# Editing an antibody Fv against the WSC domain of mouse Kremen protein 2

## The starting design

The starting design was an antibody Fv of 227 residues, modelled with both chains resting on strands and loops of its target, the WSC domain of mouse Kremen protein 2.

Target sequence: MPGYLGCFVDSGAPPALSGPSGTSTKLTVQVCLRFCRMKGYQLAGVEAGYACFCGSESDLARGRPAPATDCDQICFGHPGQLCGGDGRLGIYEVS

Starting design: VH: QITLKESGPTLVKPTQTLTLTCTVSGFSLTGYDVNWIRQPPGKALEWLGVILLSGRTVYNAAFMSRLTITKDNSKNQVVLTMNNMDPVDTATYYCARADKINGREILVYWGQGTLVTVSS VL: DIQMTQSPSSLSASVGDRVTITCKASQDIDDALAWYQQKPGKAPKLLIYDASTRATGVPDRFSGSGYGTDFTFTISSLQPEDIATYFCQQYDETPYTFGQGTKLEIK

Predicted starting complex, target first:
């Protein structure tokens, strides 16, 4: 997927991406990108197949990479896409 | 028996910070998400946010600039903090436990609610 | 945000009547829709989830149907204890949103 920055640890304290968040039973990478773009954020992270988190470049500077295989959850809204994992954000640049 | 109970001040002045505590019994906060919902008098319910079993939060964007939800699993408490209260924030505030059914957040168990009045 | 438009806003009916309340979502939410009953001064009580599944302990006279954007809640034979306000709620995506309610009264 264009703009993919990799898989990152998200323990929640502090959150890996500090901006707005949401969940959708129809989550796709594009849904999350649009959500974060409309909120004015530079980064979008998908987690657990259904959660979207937005963030800024300063959040990424604190980021802790995780193995790519940890971000293997199928997106609830698109069976051909991956939407992070449990405690794992797939982070994208918002264009 | 699963119970949730909201506690905190019933009267807050404009600009002050509201802090409400949801005390839970009959289940572990490590296993279930807890949501906050409010209902202005005579109006529709408004979802404020959720703290997930993991401790991560999802907020309604309309409130996220002044809303914080935290929890202490060992004390069975979920805490809502809302800054800069205004008379339009007058509402009954509820906490509710969600059951996750087919990947969906279903609000099965509700607290009794607490009315918070914001008035000068 | 998904807007939930509920109708009617109020309704008066007799004991034994069939009561129907509708809820319309501003976008497709599949069947991610719940119906709640709320009596004055009380918290909402879940009656129906996933559009048509009755919650535990809810009498058979309460039912729901619908998929996509148009949803219906029915009380097959109104009882005196059914005086309440009824709300729909979507939980397909956050923020979760509620209908404005239907106040049900007995004639």
């Amino acid at each position: 997927m264009p703009g993919y920055l990799g898989c990152f640890v998200d323990s929640g304290a502090p959150p890996a991406l500090s901006g707005p968040s949401g969940t959708s039973t129809k989550l796709t990478v594009q849904v999350c990108l649009r959500f974060c773009r409309m909120k004015g954020y530079q980064l979008a992270g998908v987690e657990a197949g259904y959660a979207c988190f937005c963030g800024s470049e300063s959040d990424l500077a604190r980021g802790r990479p995780a193995p790519a295989t940890d971000c293997d959850q199928i997106c609830f809204g698109h069976p051909g896409q991956l939407c992070g994992g449990d405690g794992r954000l797939g982070i994208y640049e918002v264009s | 028996q699963i119970t949730l109970k909201e506690s905190g001040p019933t009267l807050v002045k404009p600009t002050q910070t509201l802090t409400l505590t949801c005390t839970v019994s009959g289940f572990s906060l490590t296993g279930y998400d807890v949501n906050w919902i409010r209902q202005p008098p005579g109006k529709a319910l408004e979802w404020l946010g959720v703290i997930l079993l993991s401790g991560r939060t999802v907020y309604n964007a309309a409130f996220m600039s002044r809303l914080t939800i935290t929890k202490d699993n060992s004390k069975n408490q979920v805490v809502l903090t809302m800054n800069n209260m205004d008379p339009v924030d007058t509402a009954t505030y509820y906490c509710a436990r969600a059951d996750k059914i087919n990947g969906r957040e279903i609000l099965v168990y509700w607290g009794q609610g607490t009315l918070v009045t914001v008035s000068s | 945000d998904i807007q939930m438009t509920q109708s009617p806003s109020s309704l008066s009916a007799s004991v034994g009547d069939r009561v129907t309340i509708t809820c319309k979502a501003s976008q497709d939410i599949d069947d991610a829709l719940a119906w709640y009953q709320q009596k004055p001064g009380k918290a909402p009580k879940l009656l129906i989830y996933d559009a048509s599944t009755r919650a535990t302990g809810v009498p058979d006279r309460f039912s729901g149907s619908g998929y996509g954007t148009d949803f219906t809640f029915t009380i097959s034979s109104l009882q005196p204890e059914d005086i309440a306000t009824y709300f729909c709620q979507q939980y397909d995506e956050t923020p979760y949103t509620f209908g404005q309610g239907t106040k049900l009264e007995i004639k």

Every structure and outcome here was computed, and none was measured in a laboratory. Numbering runs sequentially along each chain and follows no antibody scheme. Binder residues are marked VH or VL, and unmarked residues belong to the target.

The light chain lay along the target from Thr23 to Lys26. In CDR-L3, VL Thr94 and VL Asp92 made backbone-to-backbone hydrogen bonds with Thr23 and Thr25, respectively, while VL Glu93 rested on Ser24. Lys26 formed salt bridges with VL Asp92 and VL Asp30 and a hydrogen bond with the backbone of VL Asp28.

In CDR-H2, VH Arg56 formed salt bridges with Asp10 and Glu47, and VH Val58 lay against Ser21 and Gly22. VH Lys100 of CDR-H3 touched Tyr50, and the framework residue VH Met64 met Gly19 and Pro20.

Each step was made from, and compared with, the best design so far, called the baseline.

## Step 1: VL D30T + VL Y96R

This pair was predicted to be neutral for binding and was not kept. In CDR-L1, VL Thr30 gave up the salt bridge and only grazed Lys26. VL Tyr96 had hardly reached Thr23, and arginine found no steady partner. The heavy chain gained contacts with Glu47 and Asp86, which may have offset the lost charge pair.

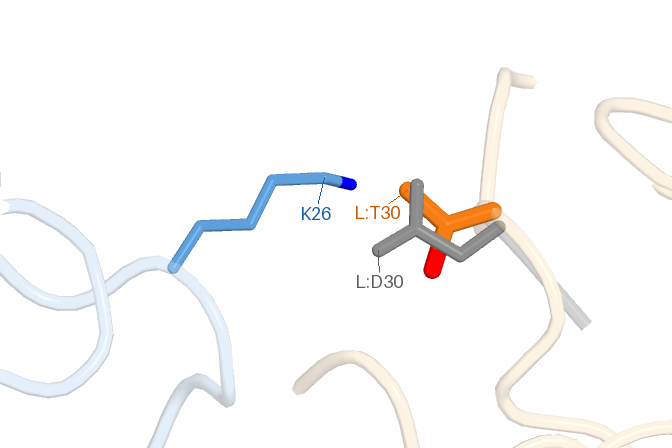
VL D30T is shown beside Lys26, with the old side chain gray, the new one orange and the target blue. Only one of the repeated predictions is pictured each time, with dashes for its possible hydrogen bonds; a bond that most other predictions lack is treated as absent in the text.

## Step 2: VL D30W + VL T94Q

The prediction for these edits was greatly impaired binding, and they were dropped. The old residues had held Lys26 by a salt bridge and Thr23 by hydrogen bonds and packing. Neither larger replacement could be placed reliably, so the contacts could not show which edit did the damage.

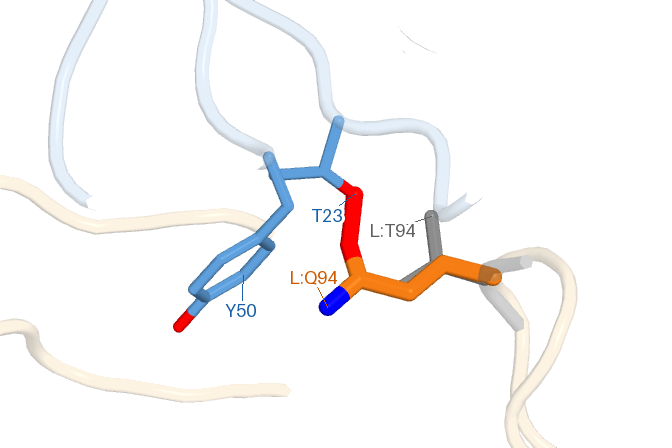
VL T94Q is shown with Thr23 and Tyr50, the old binder laid onto the new pose.

## Step 3: VH V58Y + VL D30Y

Carrying these tyrosines, the modelled complex appeared about as stable as the baseline, which stayed. VH Tyr58 reached beyond Ser21 and Gly22 to Thr23, Ala51 and Phe53, while VL Tyr30 lay against Lys26 in place of the salt bridge. The pose shifted, and other contacts came and went. Broader packing did not add up to a better design.

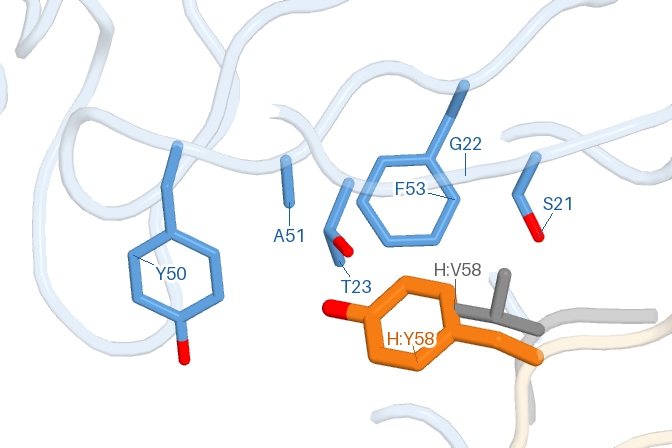
VH V58Y is shown among Ser21, Gly22, Thr23, Tyr50, Ala51 and Phe53.

## Step 4: VL E93R

With VL E93R present, the binder's hold was expected to loosen, and the edit was discarded. Arginine rested on Ser24 as glutamate had, but it brought a positive charge close to Lys26. Repulsion between the two was the likely cost.

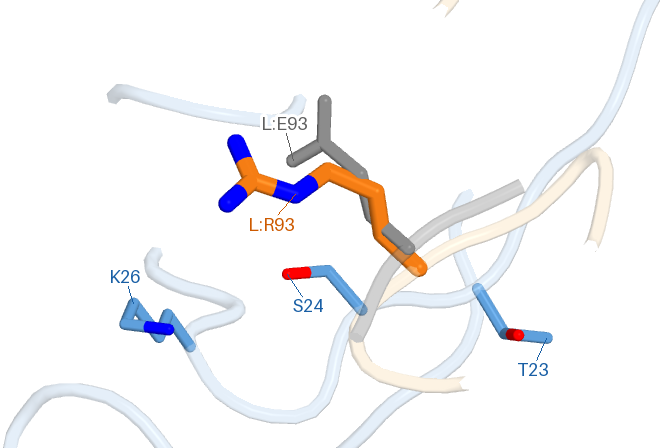
VL E93R is shown with Thr23, Ser24 and Lys26.

## Step 5: VL D30N + VL D92Q

These edits were flagged for a predicted loss of affinity and set aside. VL Gln92 preserved the hydrogen bonds to Thr25 and still touched Lys26, while VL Asn30 scarcely reached that lysine. Neutral amides can form hydrogen bonds but not salt bridges, so the result suggested that Lys26 needed an acidic partner.

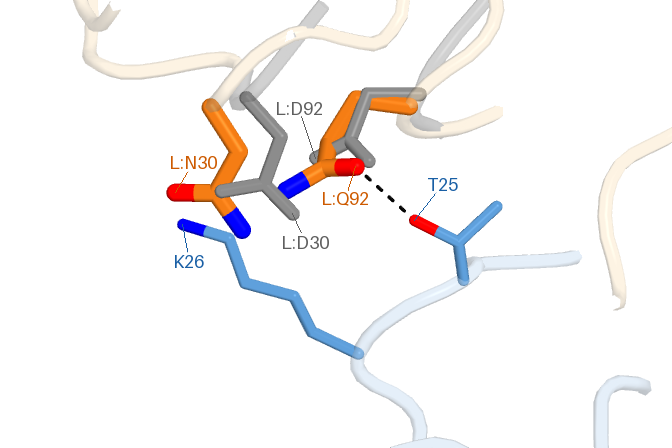
VL D92Q and VL D30N are shown with Thr25 and Lys26.

## Step 6: VH G103L

Relative to the baseline, VH G103L left the predicted association about the same and was not adopted. Glycine at this CDR-H3 position had only brushed Thr25 and Phe76, whereas leucine packed against the Phe76 ring. Tyr50 meanwhile exchanged VH Lys100 for VH Asp33 and VH Leu52. The added hydrophobic contact brought no evident benefit.

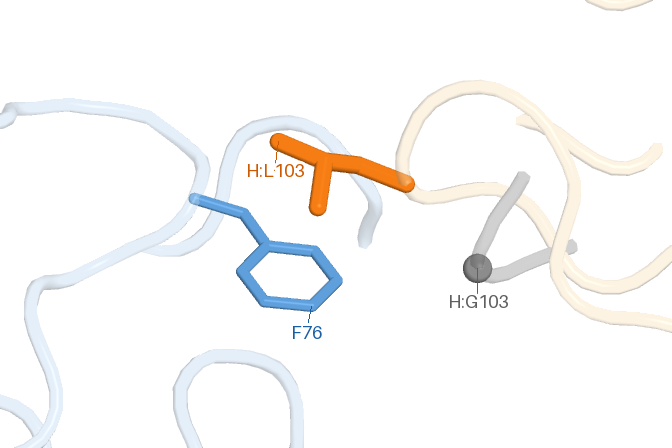
VH G103L is shown beside Phe76.

## Step 7: VH V58L + VL I29S

The computed verdict on this pair was destabilizing for binding, so the baseline stood. VH Leu58 met Phe53 but left Ser21 and Gly22, while VL Ser29, like the isoleucine before it, hardly touched Lys26. The backbone of VL Asp92 also lost a hydrogen bond to Thr25. Either poorer packing on the target strand or a less well supported CDR-L1 could have been responsible.

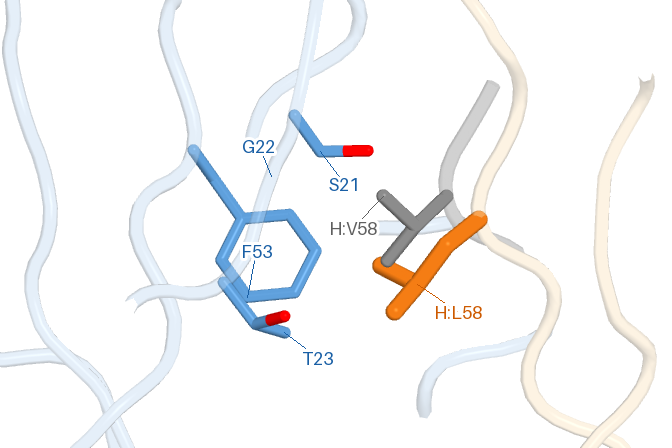
VH V58L is shown with Ser21, Gly22, Thr23 and Phe53.

## Step 8: VH G103N

The prediction for VH G103N was improved binding, and this design became the baseline. Asparagine packed against Phe76, which glycine had only skimmed, and VH Lys100 left Tyr50. Leucine had also reached Phe76 without a gain, so contact alone did not explain the result. A polar amide may have suited the surroundings of this target loop better.

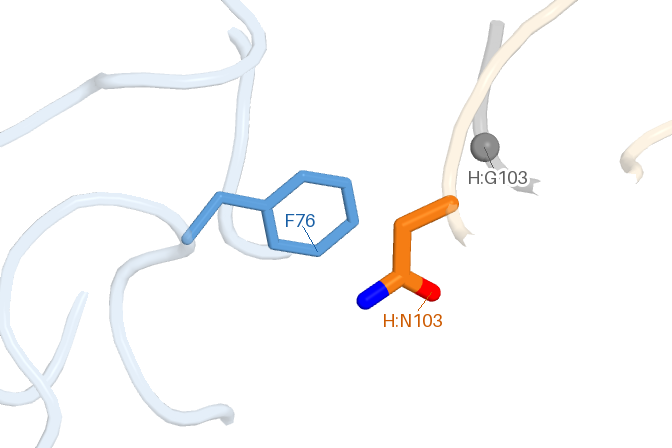
VH G103N is shown beside Phe76.

## Step 9: VH T57F

With VH T57F, the modelled complex looked as stable as the baseline, and the edit was left behind. Threonine and phenylalanine alike made only glancing contact with Ser21 and Phe53. VH Ser54 gained a hydrogen bond to Glu47, but the large ring itself found little to pack against.

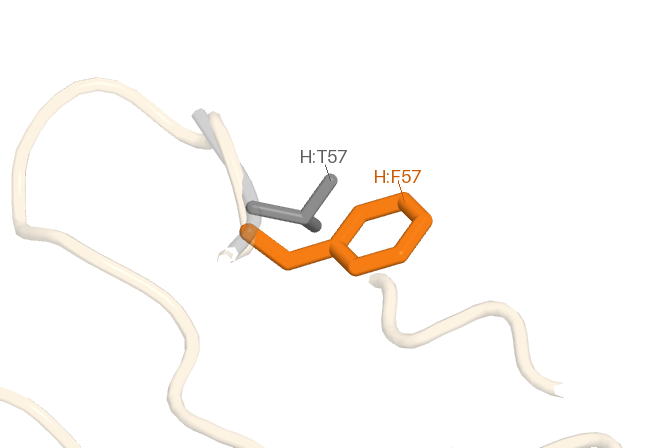
VH T57F is shown with no target residue close enough to be drawn.

## Step 10: VH R56H + VL D92Y

These edits were expected to loosen the binder's hold and were rejected. In this baseline, VH Arg56 formed a salt bridge with Asp10, hydrogen-bonded to the Leu17 backbone and lay against Pro15 and Phe53. Histidine kept the packing and hydrogen-bonded to Asp10, but lost the salt bridge and the link to Leu17. VL Tyr92 kept the backbone pairing with Thr25 but lost the other hydrogen bonds there and the salt bridge to Lys26. Each edit removed a charge pair, so neither could be blamed alone.

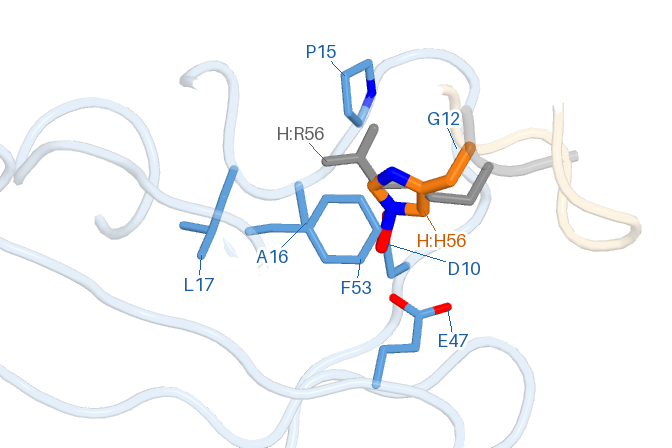
VH R56H is shown with Asp10, Gly12, Pro15, Ala16, Leu17, Glu47 and Phe53.

## Step 11: VL D30Q + VL E93T

The computation flagged a loss of affinity for this pair, and it was not kept. VL Gln30 touched Lys26 without a salt bridge, VL Thr93 drew back from Ser24, and VL Thr94 lost its packing against Thr23. As in step 5, removing two acids near Lys26 plausibly cost too much electrostatic attraction.

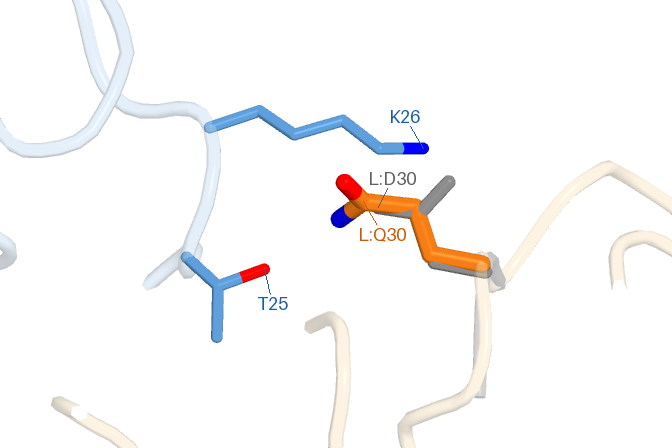
VL D30Q is shown with Thr25 and Lys26.

## Step 12: VH V58S

Relative to the baseline, VH V58S greatly weakened the predicted association and was discarded. Valine had by now covered Ser21, Gly22, Thr23 and Phe53, all on target strands. The serine variant could not be positioned with confidence, so its contacts were unknown. A small polar side chain probably could not replace valine's nonpolar bulk.

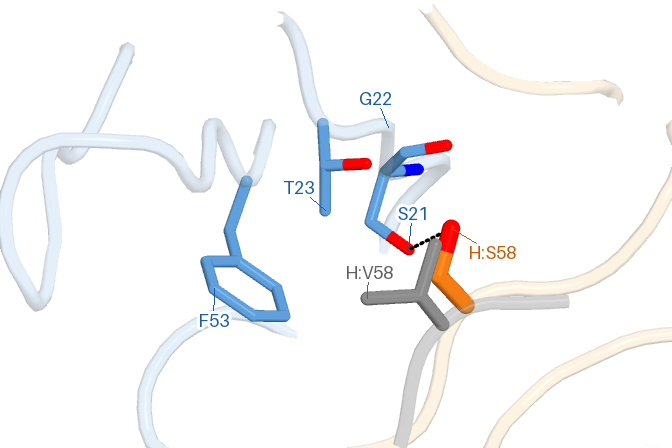
VH V58S is shown with Ser21, Gly22, Thr23 and Phe53.

## Step 13: VH N103Q + VH E105K

This CDR-H3 pair was predicted to be stabilizing for binding, and both edits entered the baseline. VH Gln103 maintained the contact with Phe76 through a longer amide side chain. VH Glu105 had hardly reached Tyr50, whereas lysine lay against it and hydrogen-bonded to it. VH Leu53 also gained contact with Asp86. This step alone could not divide the credit.

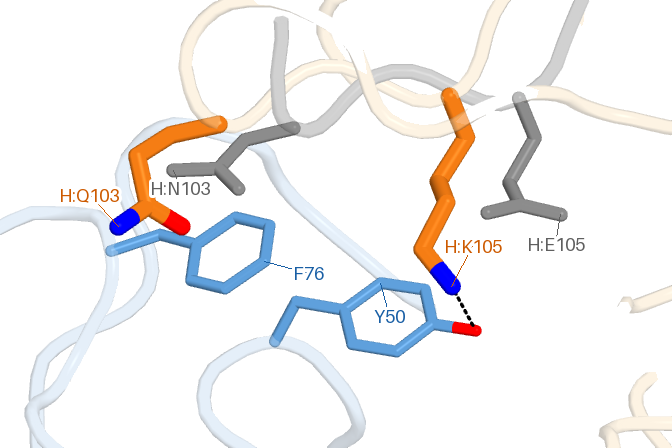
VH N103Q and VH E105K are shown with Tyr50 and Phe76.

## Step 14: VH T57N + VL T94V

Modelling indicated impaired binding for these edits, and they were dropped. VH Asn57 stayed at the margin of Ser21 and Phe53, as threonine had. VL Val94 kept the packing and backbone pairing with Thr23 but lost the side-chain hydrogen bond to that residue's backbone. Valine resembles threonine in shape but lacks its hydroxyl, making that bond the likelier cause, though the edit was not tested alone.

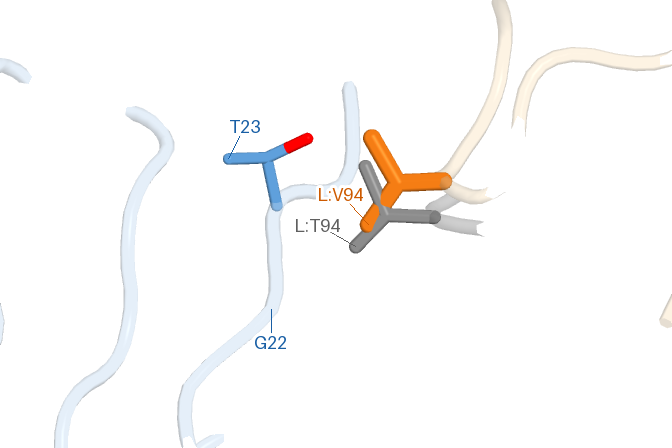
VL T94V is shown with Gly22 and Thr23.

## Step 15: VH G31S + VH A98S

Carrying these serines, the modelled complex appeared no more or less stable than the baseline, which was retained. Neither position, one in CDR-H1 and the other in CDR-H3, had a lasting contact with the target before or after.

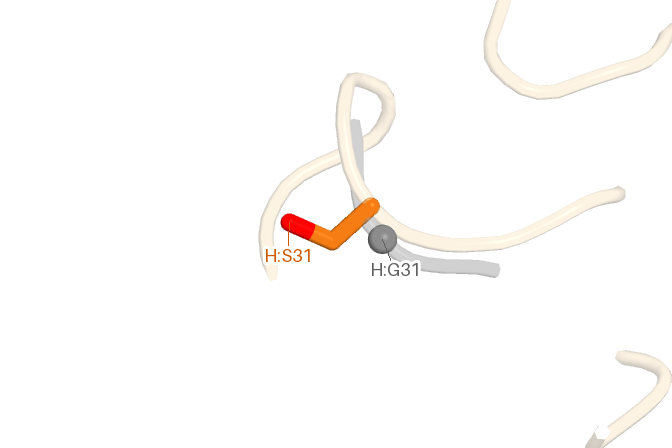
VH G31S is shown with no target residue near enough to be drawn.

## Step 16: VH G31S + VL A32P

With this pair present, the binder's hold was expected to tighten, and both edits were carried forward. VH Ser31 again had no steady contact. VL Pro32 packed against Thr25, which alanine had not engaged. VL Tyr96 gained a hydrogen bond to Thr23, while the VL Asp92 backbone lost one to Thr25. Given step 15, proline was the likelier contributor, perhaps also by stiffening CDR-L1, but it was never tried alone.

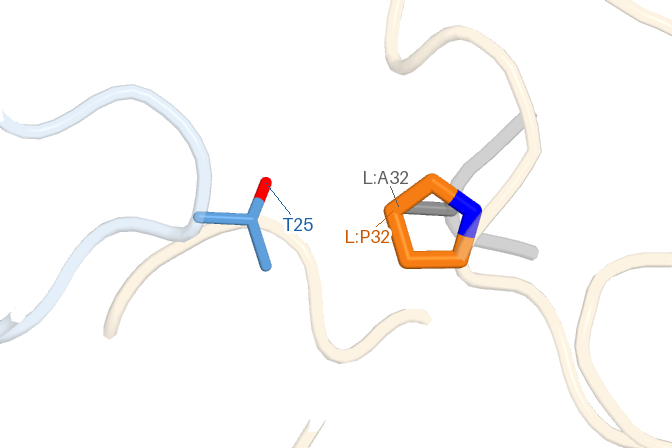
VL A32P is shown beside Thr25.

## Step 17: VH K105E

This reversion was flagged as making little difference to predicted affinity, so lysine stayed. Glutamate still packed against Tyr50 but lost the hydrogen bond, and some packing elsewhere on Phe76 and Thr25 disappeared. Tolerance of either charge hinted that VH Gln103 had mattered more in step 13, although the baseline had since changed.

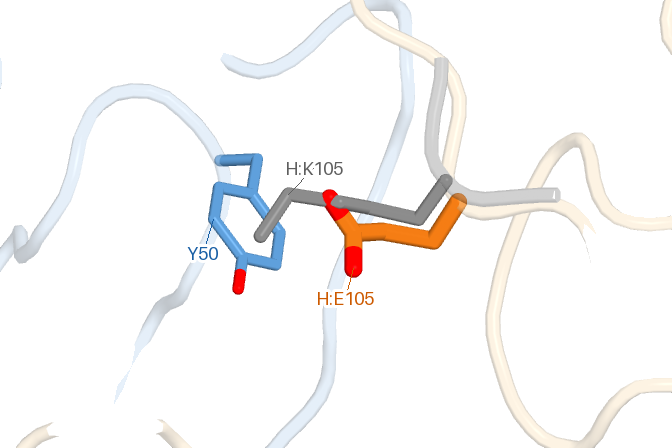
VH K105E is shown beside Tyr50.

## Step 18: VH R56F

Compared with the baseline, VH R56F sharply weakened the predicted association and was rejected. Phenylalanine touched Asp10, Ser11, Gly12, Glu47, Phe53 and Gly87, but could make neither arginine's salt bridge to Asp10 nor its hydrogen bond to the Leu17 backbone. Other heavy-chain contacts with Tyr50, Phe53 and Asp86 were lost too. A nonpolar ring was apparently a poor match for this acidic patch.

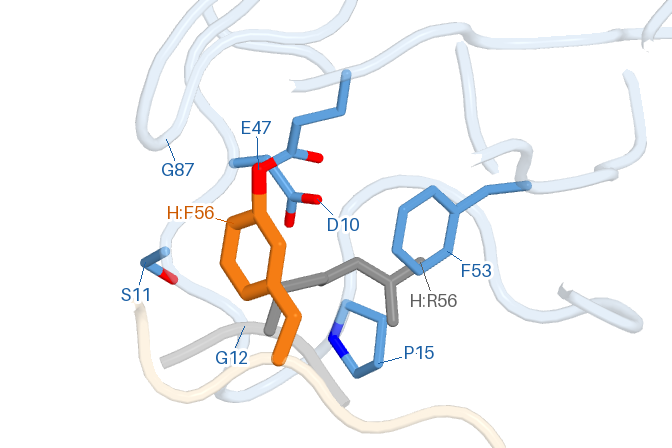
VH R56F is shown with Asp10, Ser11, Gly12, Pro15, Glu47, Phe53 and Gly87.

## The final design

The best design was the one from step 16, carrying VH G31S + VH G103Q + VH E105K + VL A32P. It was predicted to bind far better than the start, with moderate confidence in its modelled interface.

Final design: VH: QITLKESGPTLVKPTQTLTLTCTVSGFSLTSYDVNWIRQPPGKALEWLGVILLSGRTVYNAAFMSRLTITKDNSKNQVVLTMNNMDPVDTATYYCARADKINQRKILVYWGQGTLVTVSS VL: DIQMTQSPSSLSASVGDRVTITCKASQDIDDPLAWYQQKPGKAPKLLIYDASTRATGVPDRFSGSGYGTDFTFTISSLQPEDIATYFCQQYDETPYTFGQGTKLEIK

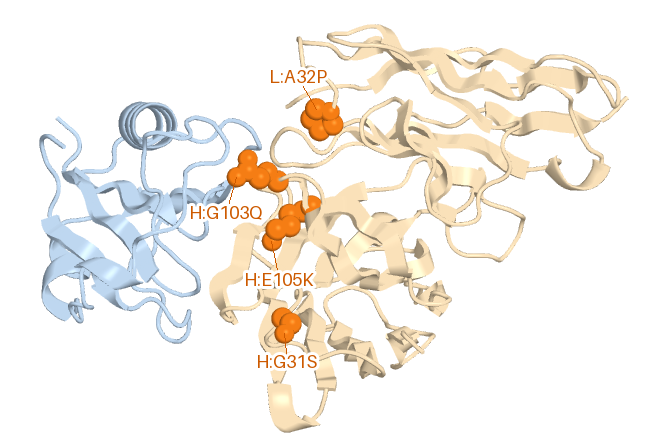
The whole final complex is shown with the target pale blue, the binder pale orange and the side chains that differ from the start as orange spheres.

## What this target wants from a binder

The predictions favored keeping the CDR-H2 anchors: VH Arg56, for its charge and hydrogen bonding at Asp10 and Leu17, and a compact nonpolar VH Val58 over Ser21, Gly22 and Phe53. On the light chain, they favored the hydroxyl of VL Thr94 at Thr23 and acids around Lys26, particularly VL Asp92 and VL Glu93. VL Asp30 was replaceable in some combinations.

Predicted gains came with an amide at VH position 103 against Phe76 and, less certainly, with VL Pro32 against Thr25. VH position 105 accepted either charge beside Tyr50, and VH position 57 tolerated a large ring.

The predictions argued against adding positive charge near Lys26, removing several of its neighboring acids at once, shrinking VH Val58 to serine, or trading the polar bonds of VH Arg56 for aromatic packing.